# Fitting a helical minibinder to an acidic protein surface

A surface that mixes carboxylates with hydrophobic side chains poses a chemical problem: a binder must cover the nonpolar parts without stripping water from charges that it leaves unpaired. Such a site lay on the target studied here, a glyoxalase-like domain-containing protein from Lachnospiraceae.

Target sequence: MYEYEEECLEVFLKKQAQILGRVEFTTKEEADAFLSDCMACVCENLEEVREYLEEAGMDAYGMSDTELLSQSELFALSGGRFLVVEG

Starting minibinder, 64 residues: GRPVVEMYKSINNELRAELHALFKAPPTAGVLARRKEVGDLREVAKEGLRVAREELEAEEAAQQ

Modelled complex:
């Protein structure tokens, strides 16, 4: 089926303008392919997001929680999780 | 060492900035091709950063 959870696809389809500036994708198939190409990651909490972005080269350890939550790569999921769309 | 880590961080940050600009650009064939190229380069640079950090950690552990 899809590589990513349906929630990830639904949230990205709804909020994609956050990173793309426009609505570029309209189907779950398109969203799944895009997220796969970006190697998008689901993080269980904000501290996993911080570690993930630090590993990707951002100075995430130097960011407050508010600064971290404002990053355009970040999409809130249920359960306090985040979809991180990077690269 | 630490200088190598900082080099990869700088490369990653420049590539991320370019990729985000490409995300905001209209998705012409040229933009899509460049998104792919930059994304691939970014993955290489992330691996370089990972390796550089492991080497730095090993150096620091050996000094304790």
């Amino acid at each position: 089926m899809y590589e990513y959870e349906e929630e990830c696809l639904e949230v990205f389809l709804k909020k994609q303008a956050q990173i793309l500036g426009r609505v570029e994708f309209t189907t779950k198939e398109e969203a799944d392919a895009f997220l796969s190409d970006c190697m998008a990651c689901v993080c269980e909490n904000l501290e996993e997001v911080r570690e993930y972005l630090e590993e990707a080269g951002m100075d995430a350890y130097g960011m407050s929680d508010t600064e971290l939550l404002s990053q355009s790569e970040l999409f809130a999921l249920s359960g306090g999780r985040f979809l991180v769309v990077e690269g | 060492g630490r200088p190598v880590v900082e080099m990869y961080k700088s490369i990653n940050n420049e590539l991320r900035a370019e990729l985000h600009a490409l995300f905001k650009a209209p998705p012409t064939a040229g933009v899509l091709a460049r998104r792919k190229e930059v994304g691939d380069l970014r993955e290489v640079a992330k691996e370089g950063l990972r390796v550089a950090r492991e080497e730095l950690e090993a150096e620091e552990a050996a000094q304790q």

All structures were predicted, and every outcome came from comparing modelled interfaces, not from measurement.

At the start, the binder's first helix presented R16 and H20 to target E73, and F23 to target I19, L20 and F34. Its second helix formed salt bridges from R35 to target E24, from R42 and K46 to target E86, and from R53 to target E54. Each candidate carried mutations in the binder and was compared with the running best from which it was made.

## The faces of the two helices

The first candidate, R16E/F23I, ranked far below the starting design and could not be placed reliably on the target. Binder R16 had paired with target E73 and rested against M58, while binder F23 had covered the hydrophobic patch. Charge repulsion and a smaller nonpolar side chain were both plausible causes, but their effects could not be separated.

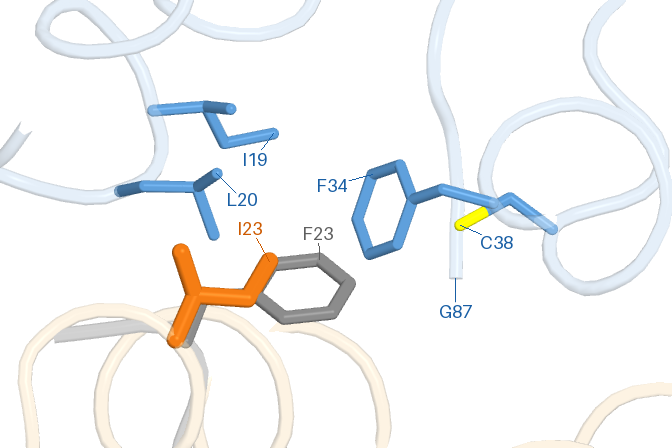
F23I, laid onto the earlier design's pose, with the old side chain in gray, the new one in orange and target I19, L20 and F34 in blue. Dashes in these pictures mark polar contacts in a single prediction; the text goes by what most predictions agree on, which may be fewer bonds.

E43R underperformed in silico. The arginine kept the glutamate's packing against target M39 and reached both the carboxylate and backbone of target D37. Other contacts shifted, however: among the losses were binder K46's packing against target A56 and binder R53's salt bridge to target E54. These may have outweighed the local gain.

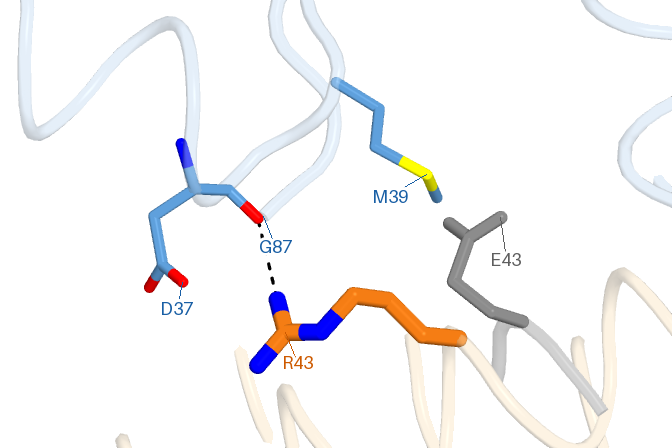
E43R beside target D37 and M39.

L19F/L49F was predicted to diminish binding. Binder L19 had lain against target G87, and binder L49 had only grazed the target stretch from E54 to G57. The rings may have been too bulky, but the model gave no dependable arrangement in which to check this.

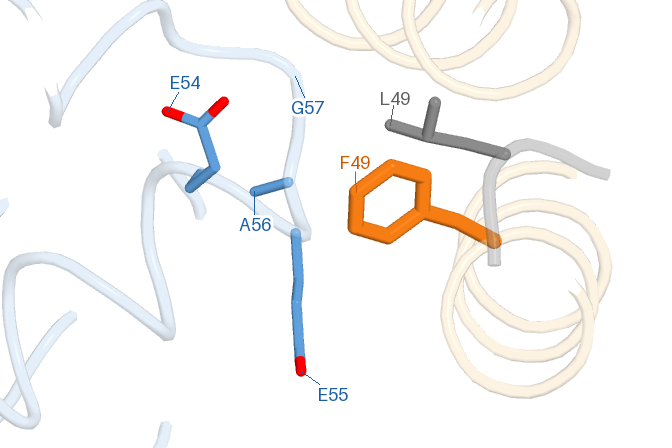
L49F near target E54, E55, A56 and G57.

L49A also ranked lower. Alanine made no lasting contact where leucine had brushed the target, and binder R53 lost its hydrogen bond and salt bridge to target E54. The leucine perhaps helped to position this end of the helix despite making little contact itself.

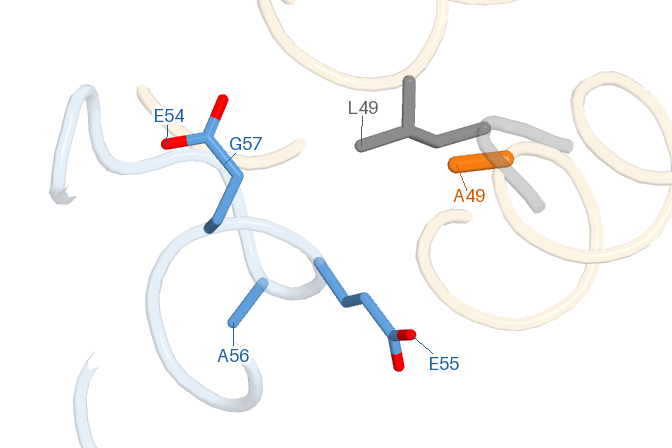
L49A opposite the target stretch from E54 to G57.

The pair L19K/K46S underperformed the starting design in silico, and its placement was uncertain. It put a charge where leucine had met target G87 and removed the lysine that had engaged target A56 and E86. Either change could have been responsible.

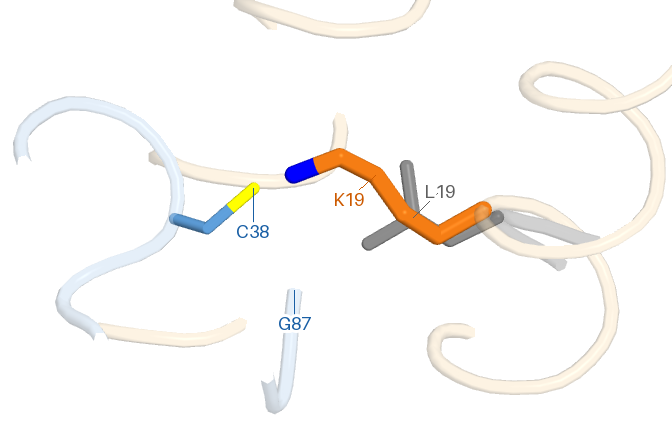
L19K with target C38 and G87.

## Around target E24 and D37

With R35V, predicted binding diminished. The arginine had formed a salt bridge with target E24, which a short, uncharged valine could not replace. Valine also tends to suit helices less well, although neither explanation could be checked without a trustworthy model of the complex.

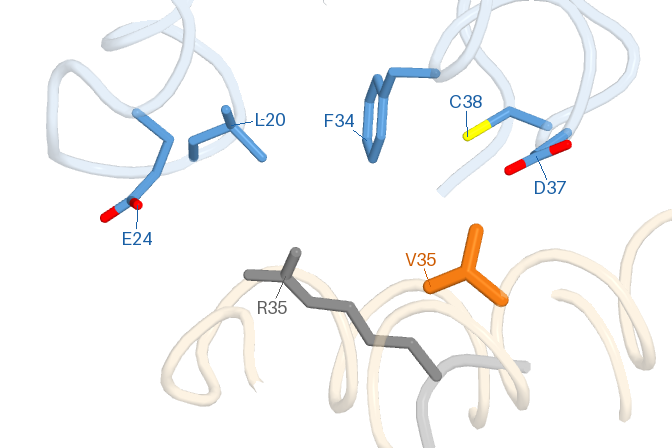
R35V among target L20, E24, F34 and D37.

K36H outperformed the starting design in silico and became the running best. The lysine had made no consistent contact, whereas histidine lightly touched target D37. So faint a contact did not fully explain the gain.

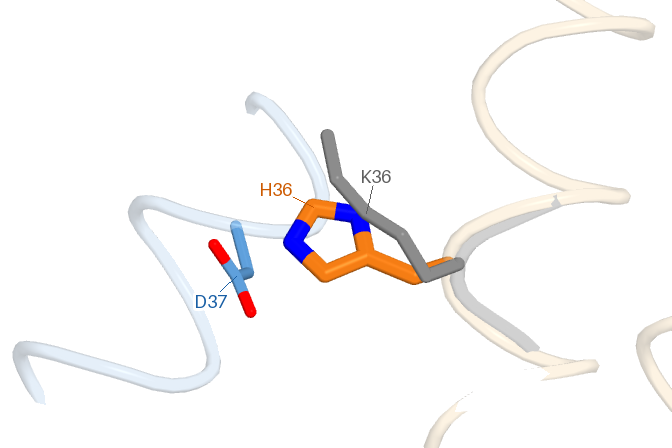
K36H next to target D37.

## The hydrophobic patch and its polar surroundings

H20N ranked far lower than the new running best. Binder H20 had been resting against target E73 and hydrogen bonding to target E86, and the asparagine variant found no convincing position. Asparagine can form hydrogen bonds too, but it may have lacked the reach and flat surface of the ring.

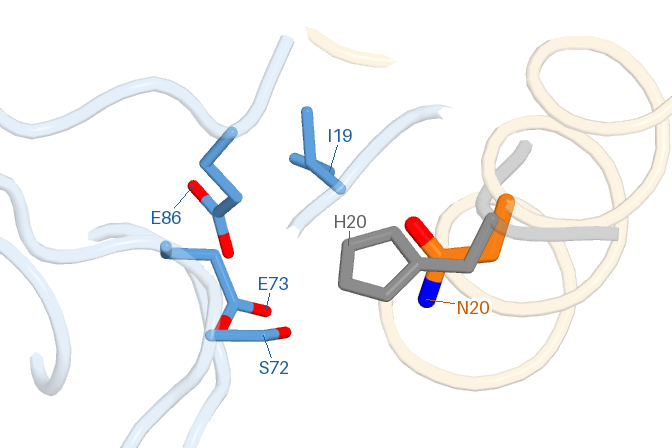
H20N near target I19, S72, E73 and E86.

L49K was predicted to diminish binding sharply. Leucine had skimmed target E55, A56 and G57, whereas with lysine the complex was poorly defined. Nearby acids thus did not guarantee a place for a positive charge. Together with the alanine and phenylalanine candidates, this suggested a preference for a medium-sized aliphatic side chain.

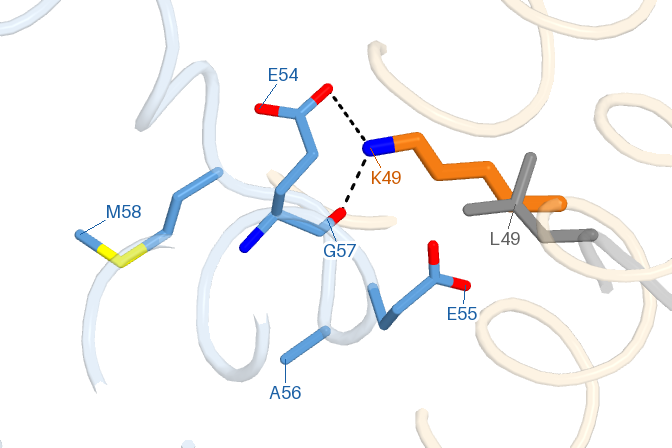
L49K alongside target residues E54 through M58.

F23W/R53K ranked about level with the running best and was not kept. Tryptophan retained the phenylalanine's contacts and extended to target C38, V85 and G87. Lysine at binder position 53, however, lost the arginine's hydrogen bond to the backbone of target E54. A gain and a loss may have cancelled, although neither mutation was tested alone.

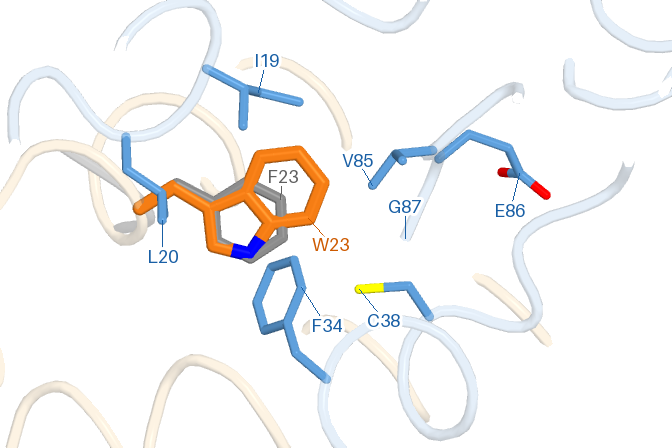
F23W against target I19, L20, F34, C38 and V85.

H20Y underperformed by a wide margin in silico, leaving no reliable picture of its contacts. Tyrosine kept an aromatic ring where histidine had met target E73 and E86, but it was larger and carried its hydrogen-bonding group farther out. A ring alone was apparently insufficient.

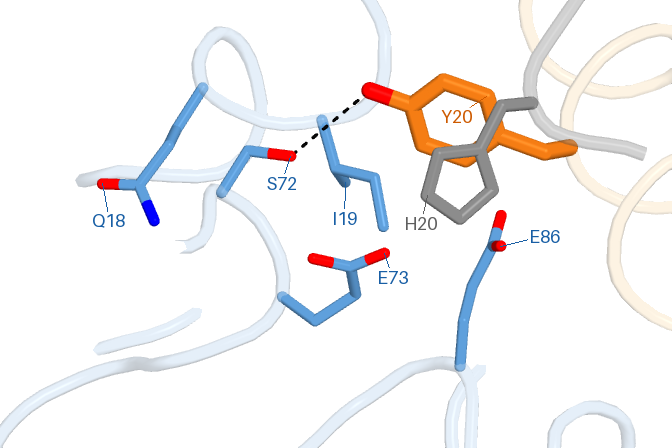
H20Y with target Q18, I19, E73 and E86.

The candidate H20E/K24F likewise ranked far lower, and its position on the target remained unresolved. Glutamate placed a negative charge where histidine had faced target E73 and E86. Phenylalanine replaced a lysine that had packed against target I19 and hydrogen bonded to the backbone of target Q18. Blame could not be divided, but the result fitted a specific need for histidine at binder position 20.

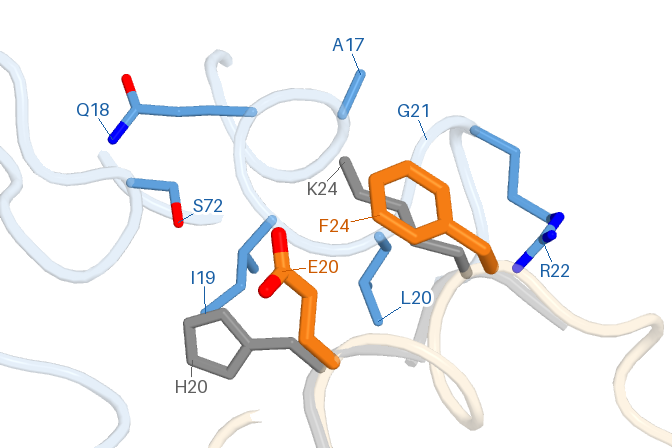
H20E/K24F, laid onto the earlier design's pose, near target Q18, I19, R22 and S72.

For F23L, the prediction was diminished binding. Leucine still reached target I19, L20 and F34 but no longer E86, and neighbouring binder K24 lost its contacts with target Q18 and I19. The patch seemed to favor a broad aromatic surface over a smaller aliphatic one.

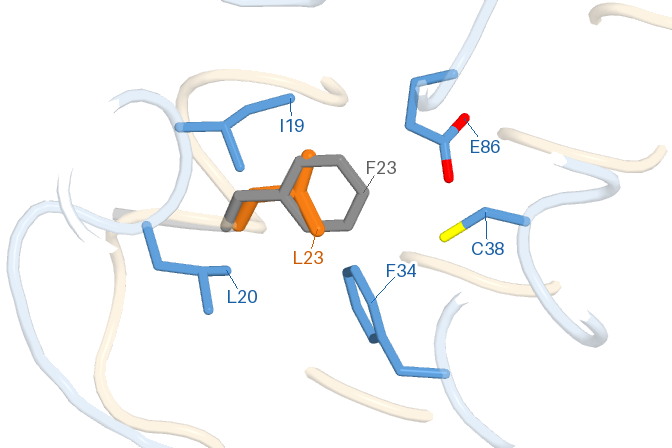
F23L facing target I19, L20, F34 and E86.

## Around the target's C-terminus

R42H fell far below the running best in the ranking. Histidine preserved the hydrogen bond to the backbone of target A56 and packed against that residue, but the salt bridge to target E86 disappeared. Binder R53 also lost its hydrogen bond to target E54. A short, mostly neutral side chain probably could not substitute for arginine's length and charge.

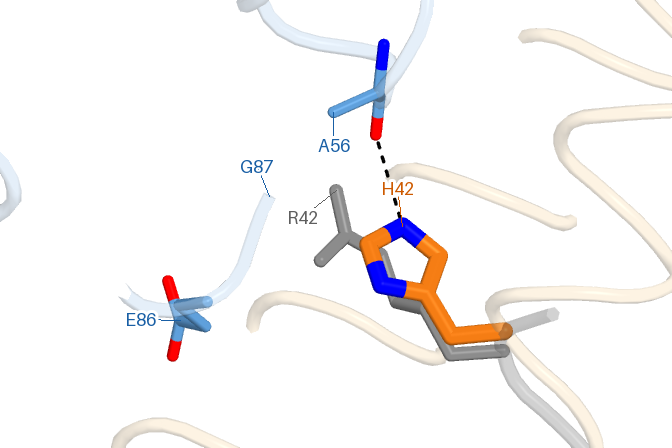
R42H beside target A56, E86 and G87.

E43D underperformed in silico. Glutamate had packed against target M39, which aspartate, shorter by one methylene, scarcely reached. Since the charge was unchanged, length was a likely factor, though the earlier arginine showed that reaching the methionine was not sufficient.

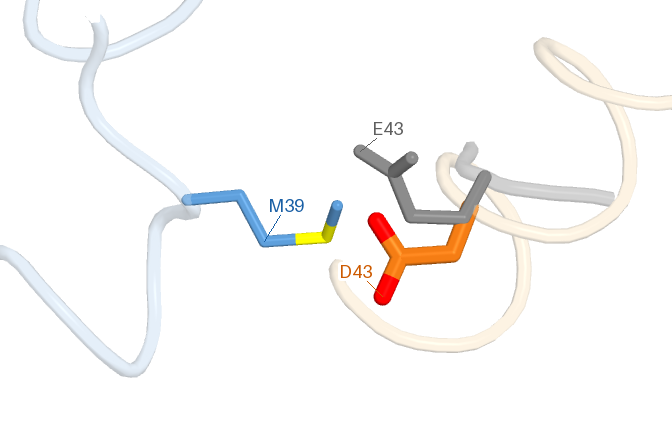
E43D next to target M39.

F23W/A25S was predicted to boost binding, and both mutations joined K36H in the running best. Tryptophan again spread from target I19, L20 and F34 to C38, V85 and G87, while serine kept alanine's backbone hydrogen bond to target R22. Among other shifts, binder K46 traded a hydrogen bond to target G87 for a salt bridge to target E86. The larger ring offered the more visible explanation, but a contribution from serine could not be excluded.

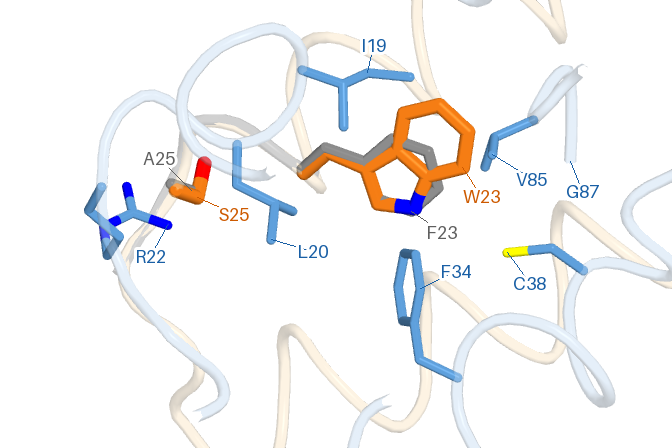
F23W/A25S with target I19, L20, R22, F34, C38 and V85.

L19I/K46E underperformed heavily in silico. Isoleucine lost the leucine's packing against target G87 and only brushed target E86. Glutamate still lay against target A56 but replaced the lysine's salt bridge to target E86 with a like charge. Both changes were plausible liabilities, and new hydrogen bonds from binder N12 and R16 evidently did not compensate.

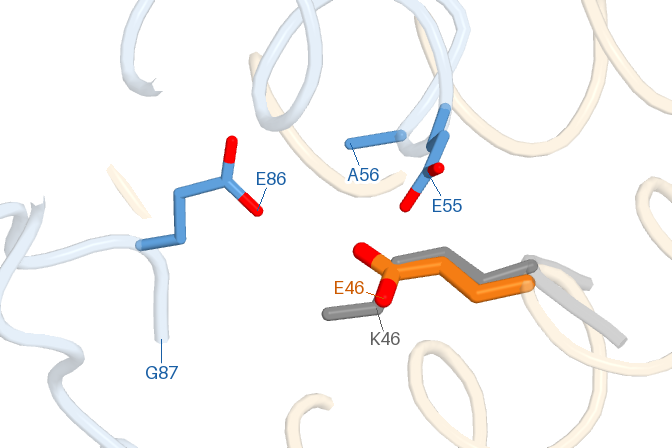
K46E near target E55, A56, E86 and G87.

N12L left the ranking essentially unchanged and was not carried forward. Leucine settled against target A56 and G57, which asparagine had hardly reached. These small residues perhaps offered too little nonpolar surface for the added packing to matter.

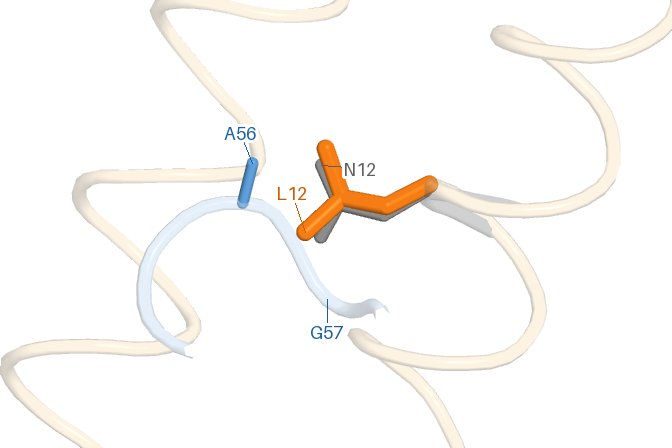
N12L opposite target A56 and G57.

G39L outperformed the running best by a large margin in silico and was retained. Glycine had made only glancing contact with target G87, whereas leucine packed against target D37, C38 and E86. It probably filled an empty space and may also have steadied the helix, since glycine is a poor helix former. Binder R16 gained a hydrogen bond to target Q71 and binder R42 regained its bond to target A56, although binder H20 lost contact with target E73.

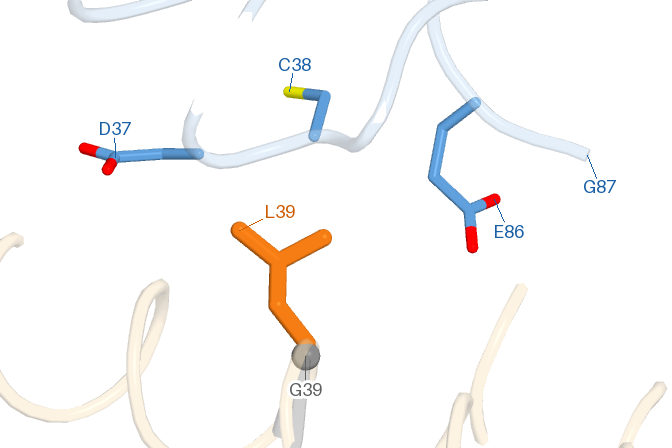
G39L among target D37, C38, E86 and G87.

## The interface as a whole

The best design overall carried F23W/A25S/K36H/G39L. It ranked far higher than the starting design, and its interface was predicted with confidence.

Final sequence: GRPVVEMYKSINNELRAELHALWKSPPTAGVLARRHEVLDLREVAKEGLRVAREELEAEEAAQQ

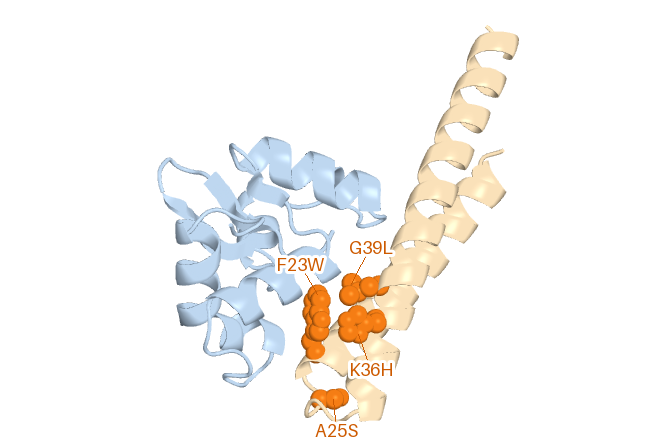
The final complex, with the target in pale blue, the binder in pale orange and the side chains that differ from the start as orange spheres.

The predictions favored a large aromatic side chain at binder position 23, covering target I19, L20, F34 and V85, and a leucine at position 39 against target D37, C38 and E86. Around these, they favored long, positively charged side chains matched to particular acids: binder R16 with target E73, binder R35 with target E24, binder R42 and K46 with target E86, and binder R53 with target E54. Single mutations supported this most directly at positions 35 and 42. The backbone of binder residues 23 to 25 added hydrogen bonds to target R22.

Elsewhere in the binder, the predictions favored histidine at position 36, which ended up hydrogen bonded to target D37, and glutamate at 43 against target M39. They also favored keeping H20 and L49, although neither was prominent in the final contacts, and every candidate that replaced L19, always alongside another mutation, ranked lower. The changes to avoid, by these predictions, were shrinking the aromatic anchor, removing or reversing the paired charges, and adding a positive charge merely because an acid lay nearby.